Engineer: Which surface does this minibinder cover? The target is a leucine-rich repeat protein from an unclassified Nostoc, possibly just one domain of it.

Target: QITQIPEALANLTNLTQLDLSGNQITQIPEALANLTNLTQLDLSGNQITQIPEAIANLTNLTQLDLRYNQITQIPEALANLTNLMYFSLRYNQITQIPEALANLTNLMWLRLSDNQITQIPEALANLTNLRELDLTANQITQIPEALAN

Starting binder: MEEKFMPKIITLKGKKILPAYKYEEDGKLYINMKDLKSGFEAEIPADASKIKSEEDYDKVLEEMLEKFIELEDQ

Predicted starting complex, target first:
């Protein structure tokens, strides 16, 4: 079982897909941002507590899966991942959605169920390509009117 | 009945649908759905015994959404 992502992995610069799901990883090393050809990154089912801002350098990502971790915050810098189509943070400990996430205009799936989110930024109405916005099992009691149109 | 609010918005066939509340009773799944543009609402049932995984749920939900659209378009 992997508890740390080895730094030598960052030397595999031709990788387009990296699946490290179902391990015991606690930290995403900043060196992972050297894998600039990645289009798909799956780190689900680990023990990650923070997303380093350096992950925003992975600008070719179309899919980012961080489900089943212990992440508490979404860095605003992730708004640089403008090619993202699928972004999942289901089953984490997130409390807030940064308004900057509305810059991810290619998003088709945004899955944030089973967190501790209390409010939906109205700016998410700018995500006109969304096929699914899922905020189930949070602390949200209504959907902002801007999202209903 | 004990409904669970689901702030989940799905776009399908040009419709923006909110499957707003769900509950299960006697092996059946019920979802109260609303077309956010037209205001049409309906409760859609499905067989919950087919749901063994997250992927099964996604497939059943898609089928329920298709039934919802058919009802609205009648």
């Amino acid at each position: 079982q992997i508890t740390q992502i080895p730094e030598a992995l960052a030397n595999l610069t031709n990788l387009t897909q990296l699946d490290l799901s179902g391990n015991q990883i606690t930290q995403i090393p900043e060196a992972l941002a050297n894998l600039t050809n990645l289009t798909q990154l799956d780190l689900s089912g680990n023990q990650i507590t923070q997303i380093p801002e350096a992950i925003a350098n992975l600008t070719n990502l179309t899919q980012l899966d961080l489900r089943y971790n212990q992440i508490t915050q979404i860095p605003e810098a992730l708004a640089n991942l403008t090619n993202l189509m699928y972004f999942s943070l289901r089953y984490n400990q997130i409390t807030q959605i940064p308004e900057a996430l509305a810059n991810l205009t290619n998003l088709m799936w945004l899955r944030l169920s089973d967190n501790q989110i209390t409010q939906i930024p109205e700016a998410l109405a700018n995500l006109t390509n969304l096929r699914e916005l899922d905020l189930t099992a949070n602390q949200i009691t209504q959907i902002p009117e801007a999202l209903a149109n | 009945m004990e409904e669970k609010f689901m702030p989940k918005i799905i776009t399908l066939k040009g419709k923006k649908i909110l499957p707003a509340y769900k509950y299960e009773e006697d092996g059946k799944l019920y979802i109260n759905m609303k077309d956010l543009k037209s205001g049409f609402e309906a409760e859609i049932p499905a067989d919950a015994s087919k749901i063994k995984s997250e992927e099964d749920y996604d497939k059943v939900l898609e089928e329920m959404l298709e039934k919802f659209i058919e009802l609205e378009d009648q």

Analyst: It covers the C-terminal end. The binder's first strand and preceding loop pair with the target's backbone from Arg131 to Leu135, beside a hydrophobic patch of target Ile140, Ile143 and Leu147. Binder Glu54 reaches target Arg67 and Arg90. Every structure and outcome here is computed, and none is measured.

Engineer: What happens with binder proline 7 to isoleucine and leucine 36 to tyrosine?

Analyst: A large predicted loss. Pro7 lay against target Leu135, Thr136, Ile140 and Ile143, and Leu36 against target Ala148. The mutant cannot be placed reliably, and either loop substitution could be responsible.

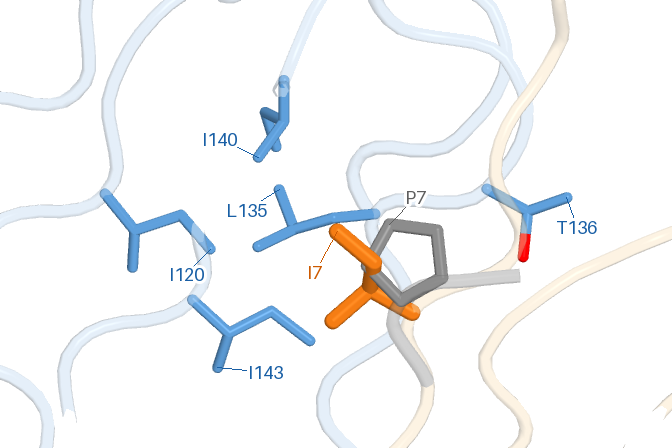
Proline 7 to isoleucine near target Leu135, Ile140 and Ile143, with the old side chain gray, the new one orange and target residues blue. In every panel, a dashed line is a polar contact in that particular model; the text counts only contacts that most of the models share.

Engineer: And proline 7 to aspartate with glutamate 54 to valine?

Analyst: It scores far below the starting design, with no dependable binding position. Aspartate brings charge to a hydrophobic patch, while valine in the helix cannot form Glu54's salt bridges to target Arg67 and Arg90. Both plausibly hurt.

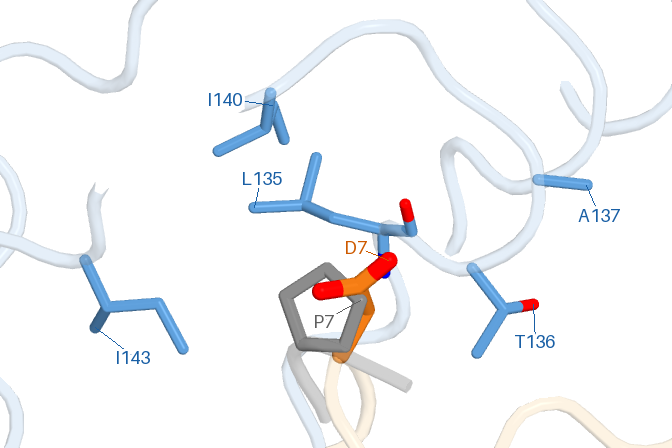
Proline 7 to aspartate near target Leu135, Ile140 and Ile143.

Engineer: Phenylalanine 5 to lysine with proline 7 to leucine?

Analyst: A predicted gain, making this the current lead. Lys5 gives up Phe5's contacts with target residues 140 to 143 and only grazes Thr136, while binder Leu18 loses target Ile143. Leu7 keeps the hydrophobic contacts and adds backbone hydrogen bonds with target Thr136. Unlike proline, leucine has a backbone NH to donate, which may help, though neither substitution is isolated.

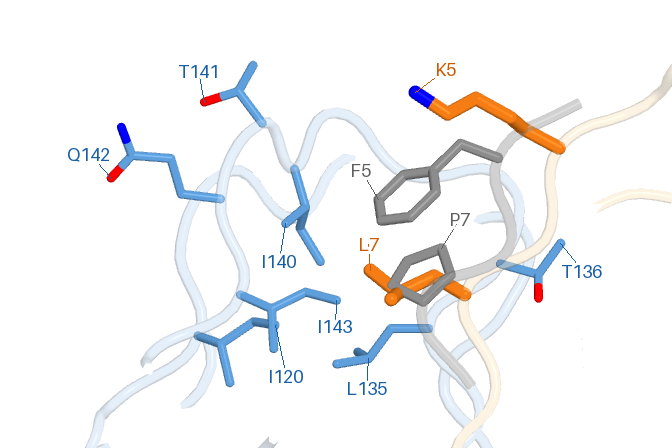
Phenylalanine 5 to lysine and proline 7 to leucine near target Leu135, Thr136, Ile140 and Ile143.

Engineer: How about leucine 7 to asparagine?

Analyst: It comes out behind in the prediction, and its placement is uncertain. Asparagine is near leucine's size but polar, suggesting that target Leu135, Ile140 and Ile143 prefer a hydrophobic neighbor.

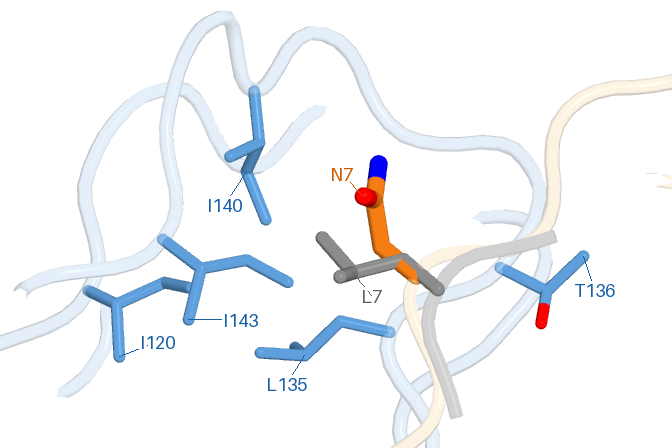
Leucine 7 to asparagine near target Leu135, Ile140 and Ile143.

Engineer: Leucine 7 to isoleucine with aspartate 73 to asparagine?

Analyst: The predicted effect is negative. Ile7 makes the same contacts as leucine, and helix position 73 has no lasting target contact either way, so the contacts don't explain it.

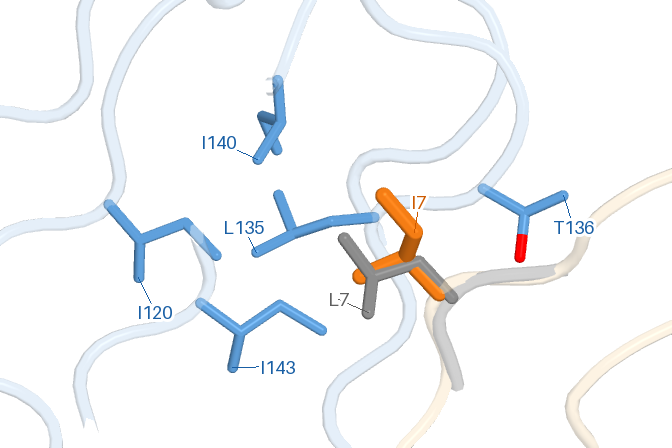
Leucine 7 to isoleucine near target Leu135, Thr136, Ile140 and Ile143.

Engineer: What does proline 45 to glutamate do?

Analyst: It scores above the current lead and replaces it. Neither residue engages the target. Proline often disrupts strands, so glutamate may suit the binder's fourth strand better.

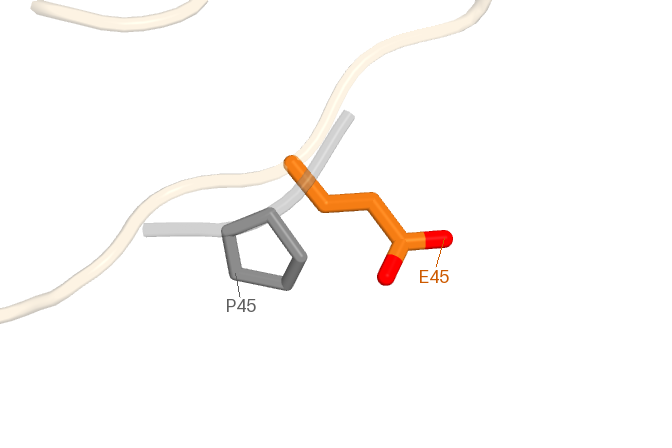
Proline 45 to glutamate, with no target residue close enough to draw.

Engineer: Asparagine 32 to glycine?

Analyst: The prediction is essentially level, so Asn32 stays. This third-strand position makes no stable target contact. Two hydrogen bonds present in the current lead disappear at little apparent cost: binder Lys16 to the target's Asn149 backbone, and binder Glu54 to target Tyr68.

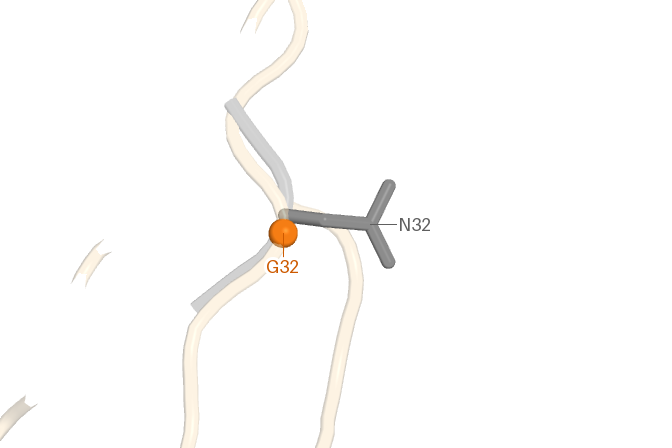
Asparagine 32 to glycine, with no target residue within drawing range.

Engineer: Isoleucine 10 to leucine and glutamate 54 to leucine?

Analyst: This mutant is expected to be a much weaker binder, and its position is unresolved. Ile10 only brushed target Arg131 and Glu132, whereas Glu54 bonded to Arg67, Arg90 and Tyr68. Losing that acid is the likelier cause, though it never changes alone.

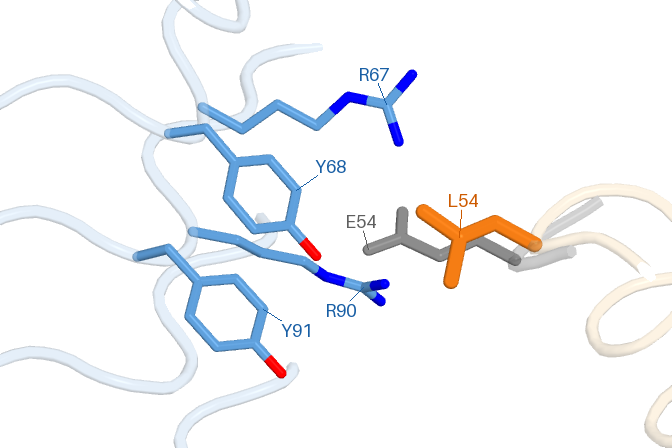
Glutamate 54 to leucine, laid onto the earlier design's pose, near target Arg67, Tyr68 and Arg90.

Engineer: Lysine 5 to tryptophan with lysine 16 to glutamine?

Analyst: The predicted effect is strongly negative, leaving no trustworthy complex. Lys5 hardly met the target, but second-strand Lys16 hydrogen-bonded to the backbone of target Leu147 and Asn149. Shorter, neutral glutamine may not replace it, though tryptophan's bulk could also matter.

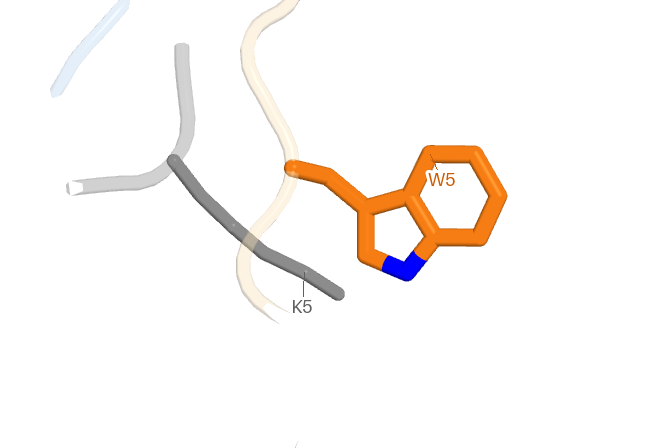
Lysine 5 to tryptophan, laid onto the earlier design's pose, with no target residue close enough to draw.

Engineer: Lysine 16 to glutamate with aspartate 58 to glutamine?

Analyst: A large predicted loss, without a settled binding mode. Glutamate's side chain cannot donate hydrogen bonds to the target's backbone as lysine did, and glutamine removes the charge behind helix residue Asp58's salt bridge to target Arg111. Their shares can't be separated.

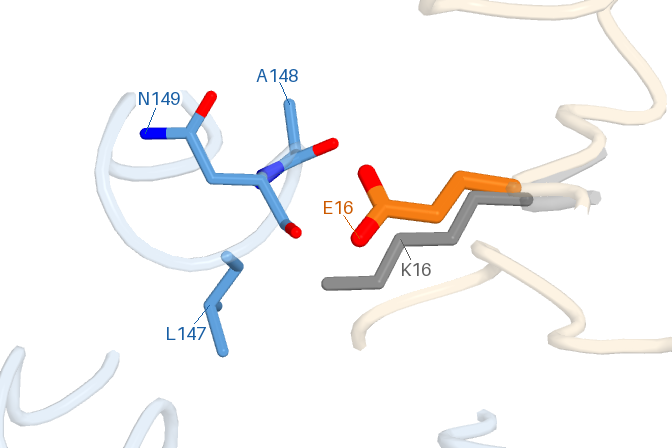
Lysine 16 to glutamate, laid onto the earlier design's pose, near target Leu147, Ala148 and Asn149.

Engineer: Methionine 6 to threonine and threonine 11 to tyrosine?

Analyst: That scores below the current lead. Tyr11 keeps the backbone bond to target Arg131 and adds contacts with residues 130 to 132, while binder Ile9 gains target Leu133. However, Thr6 only skims target Thr136, where methionine rested, binder Lys8 loses its salt bridge to target Asp134, and Lys16 loses Asn149. Those losses may outweigh the additions.

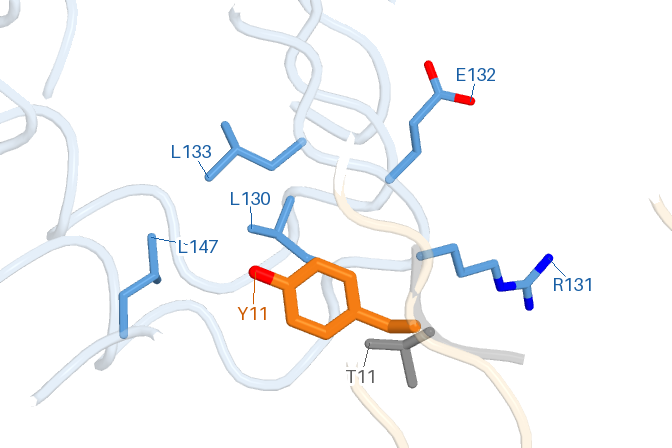
Threonine 11 to tyrosine near target Leu130, Arg131 and Glu132.

Engineer: Lysine 8 to arginine with isoleucine 9 to alanine?

Analyst: It comes out far behind in the prediction, with no convincing placement. In the pairing strand, Lys8 bridged to target Asp134, and Ile9 bonded to Leu133's backbone and touched Ile143. Alanine offers less hydrophobic cover and weaker strand preference, while arginine might worsen repulsion from nearby target Arg90.

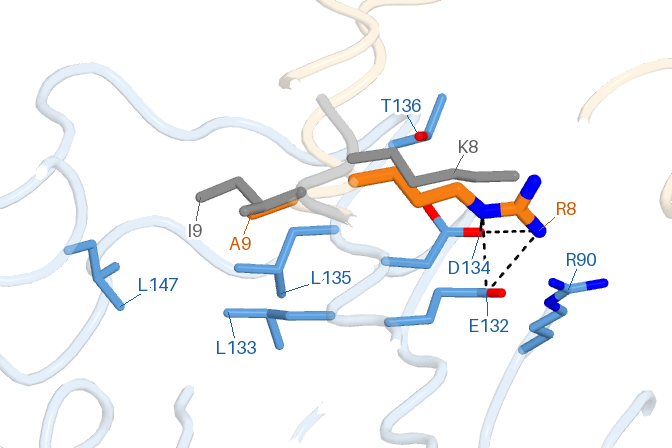
Lysine 8 to arginine and isoleucine 9 to alanine near target Arg90, Leu133 and Asp134.

Engineer: Isoleucine 9 to leucine and isoleucine 10 to tyrosine?

Analyst: A weaker binder is expected. Leu9 keeps the backbone bond but trades target Ile143 for Leu147. Tyr10 hydrogen-bonds to target Glu132, and binder Asp58 gains a bridge to Arg90. Meanwhile binder Met6, Lys8 and Glu54 lose target Thr136, Glu132 and Tyr68, respectively, so the strand may sit less well.

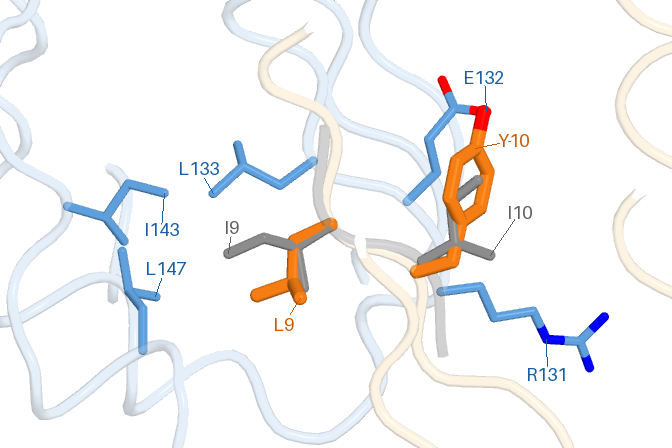
Isoleucine 9 to leucine and isoleucine 10 to tyrosine near target Glu132, Ile143 and Leu147.

Engineer: Isoleucine 31 to threonine?

Analyst: It comes out ahead in the prediction and becomes the current lead. This third-strand position holds no persistent target contact before or after, so the interface offers no explanation.

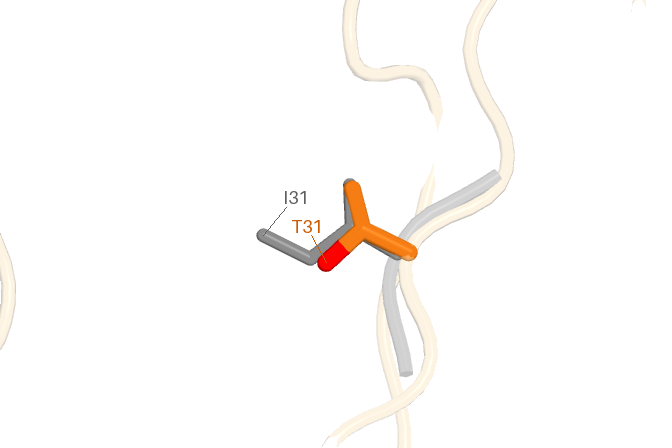
Isoleucine 31 to threonine, with no target residue near enough to show.

Engineer: Methionine 6 to aspartate with lysine 16 to arginine?

Analyst: The mutant scores far below the current lead and cannot be positioned with confidence. Aspartate puts a short, charged group where methionine met target Thr136. Arginine keeps the positive charge, but its broader tip may fit poorly at target Leu147 and Asn149. Either could be the cause.

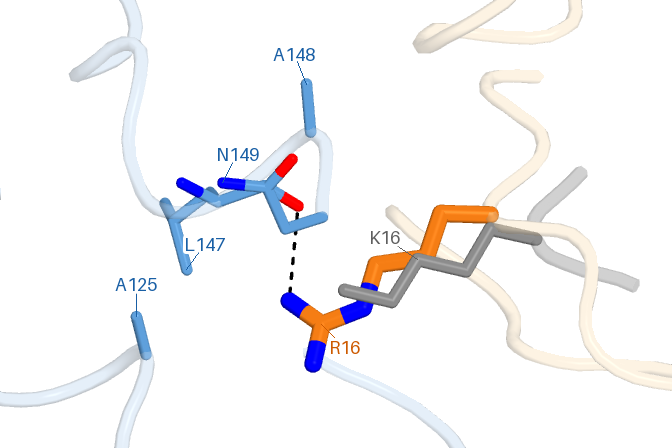
Lysine 16 to arginine near target Leu147, Ala148 and Asn149.

Engineer: Proline 19 to leucine with lysine 22 to glutamate?

Analyst: The predicted effect is positive, and both carry forward. Neither second-strand position holds onto the target. Removing a strand proline may steady the fold, but the charge reversal could contribute too.

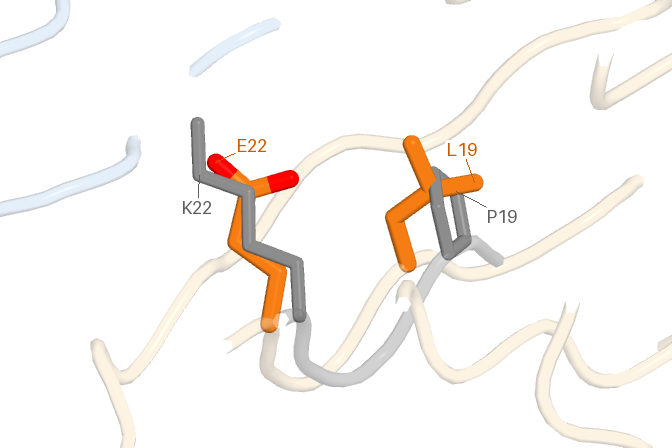
Proline 19 to leucine and lysine 22 to glutamate, with no target residue close enough to draw.

Engineer: Lysine 8 to glutamine?

Analyst: A predicted loss. Gln8 still touches target Glu132 and Asp134 and adds a hydrogen bond to Glu132, but the Asp134 salt bridge goes. That bridge seems worth more than relief from the like charge of target Arg90.

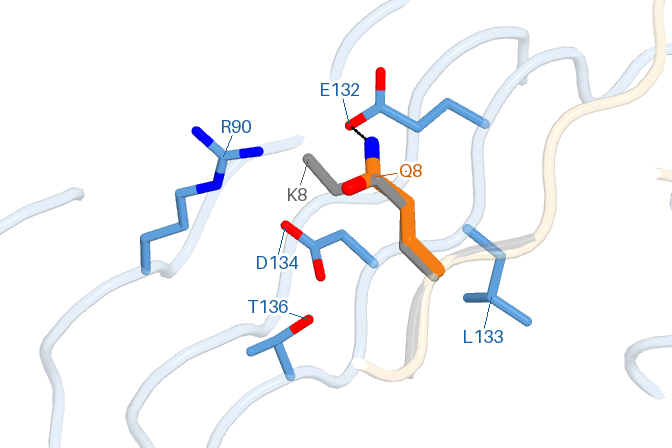
Lysine 8 to glutamine near target Arg90, Glu132 and Asp134.

Engineer: Which design is best overall?

Analyst: The current lead, carrying Lys5, Leu7, Leu19, Glu22, Thr31 and Glu45. It is expected to be a much stronger binder than the start, and its modelled interface is confident.

Final binder: MEEKKMLKIITLKGKKILLAYEYEEDGKLYTNMKDLKSGFEAEIEADASKIKSEEDYDKVLEEMLEKFIELEDQ

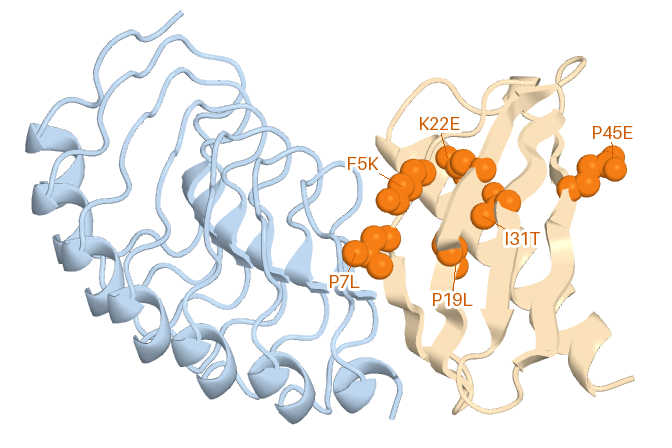
The final complex, with the target pale blue, the binder pale orange and side chains that differ from the start as orange spheres.

Engineer: What does this target want from a binder?

Analyst: The predictions favor backbone pairing through binder positions 7, 9 and 11, with leucine at 7 against target Leu135, Ile140 and Ile143, and lysine at 8 for Asp134. Less certainly, since they change only in pairs, they favor Met6 beside target Thr136, Ile9 in the strand, Lys16 at Leu147's backbone, Leu36 against Ala148, and acids at 54 and 58 facing Arg67, Arg90 and Arg111. Away from the interface, they lean toward Thr31 and strands without proline. They argue against polar side chains at 7, neutralizing those salt bridges, and adding aromatic contacts at 10 or 11 at the expense of existing ones.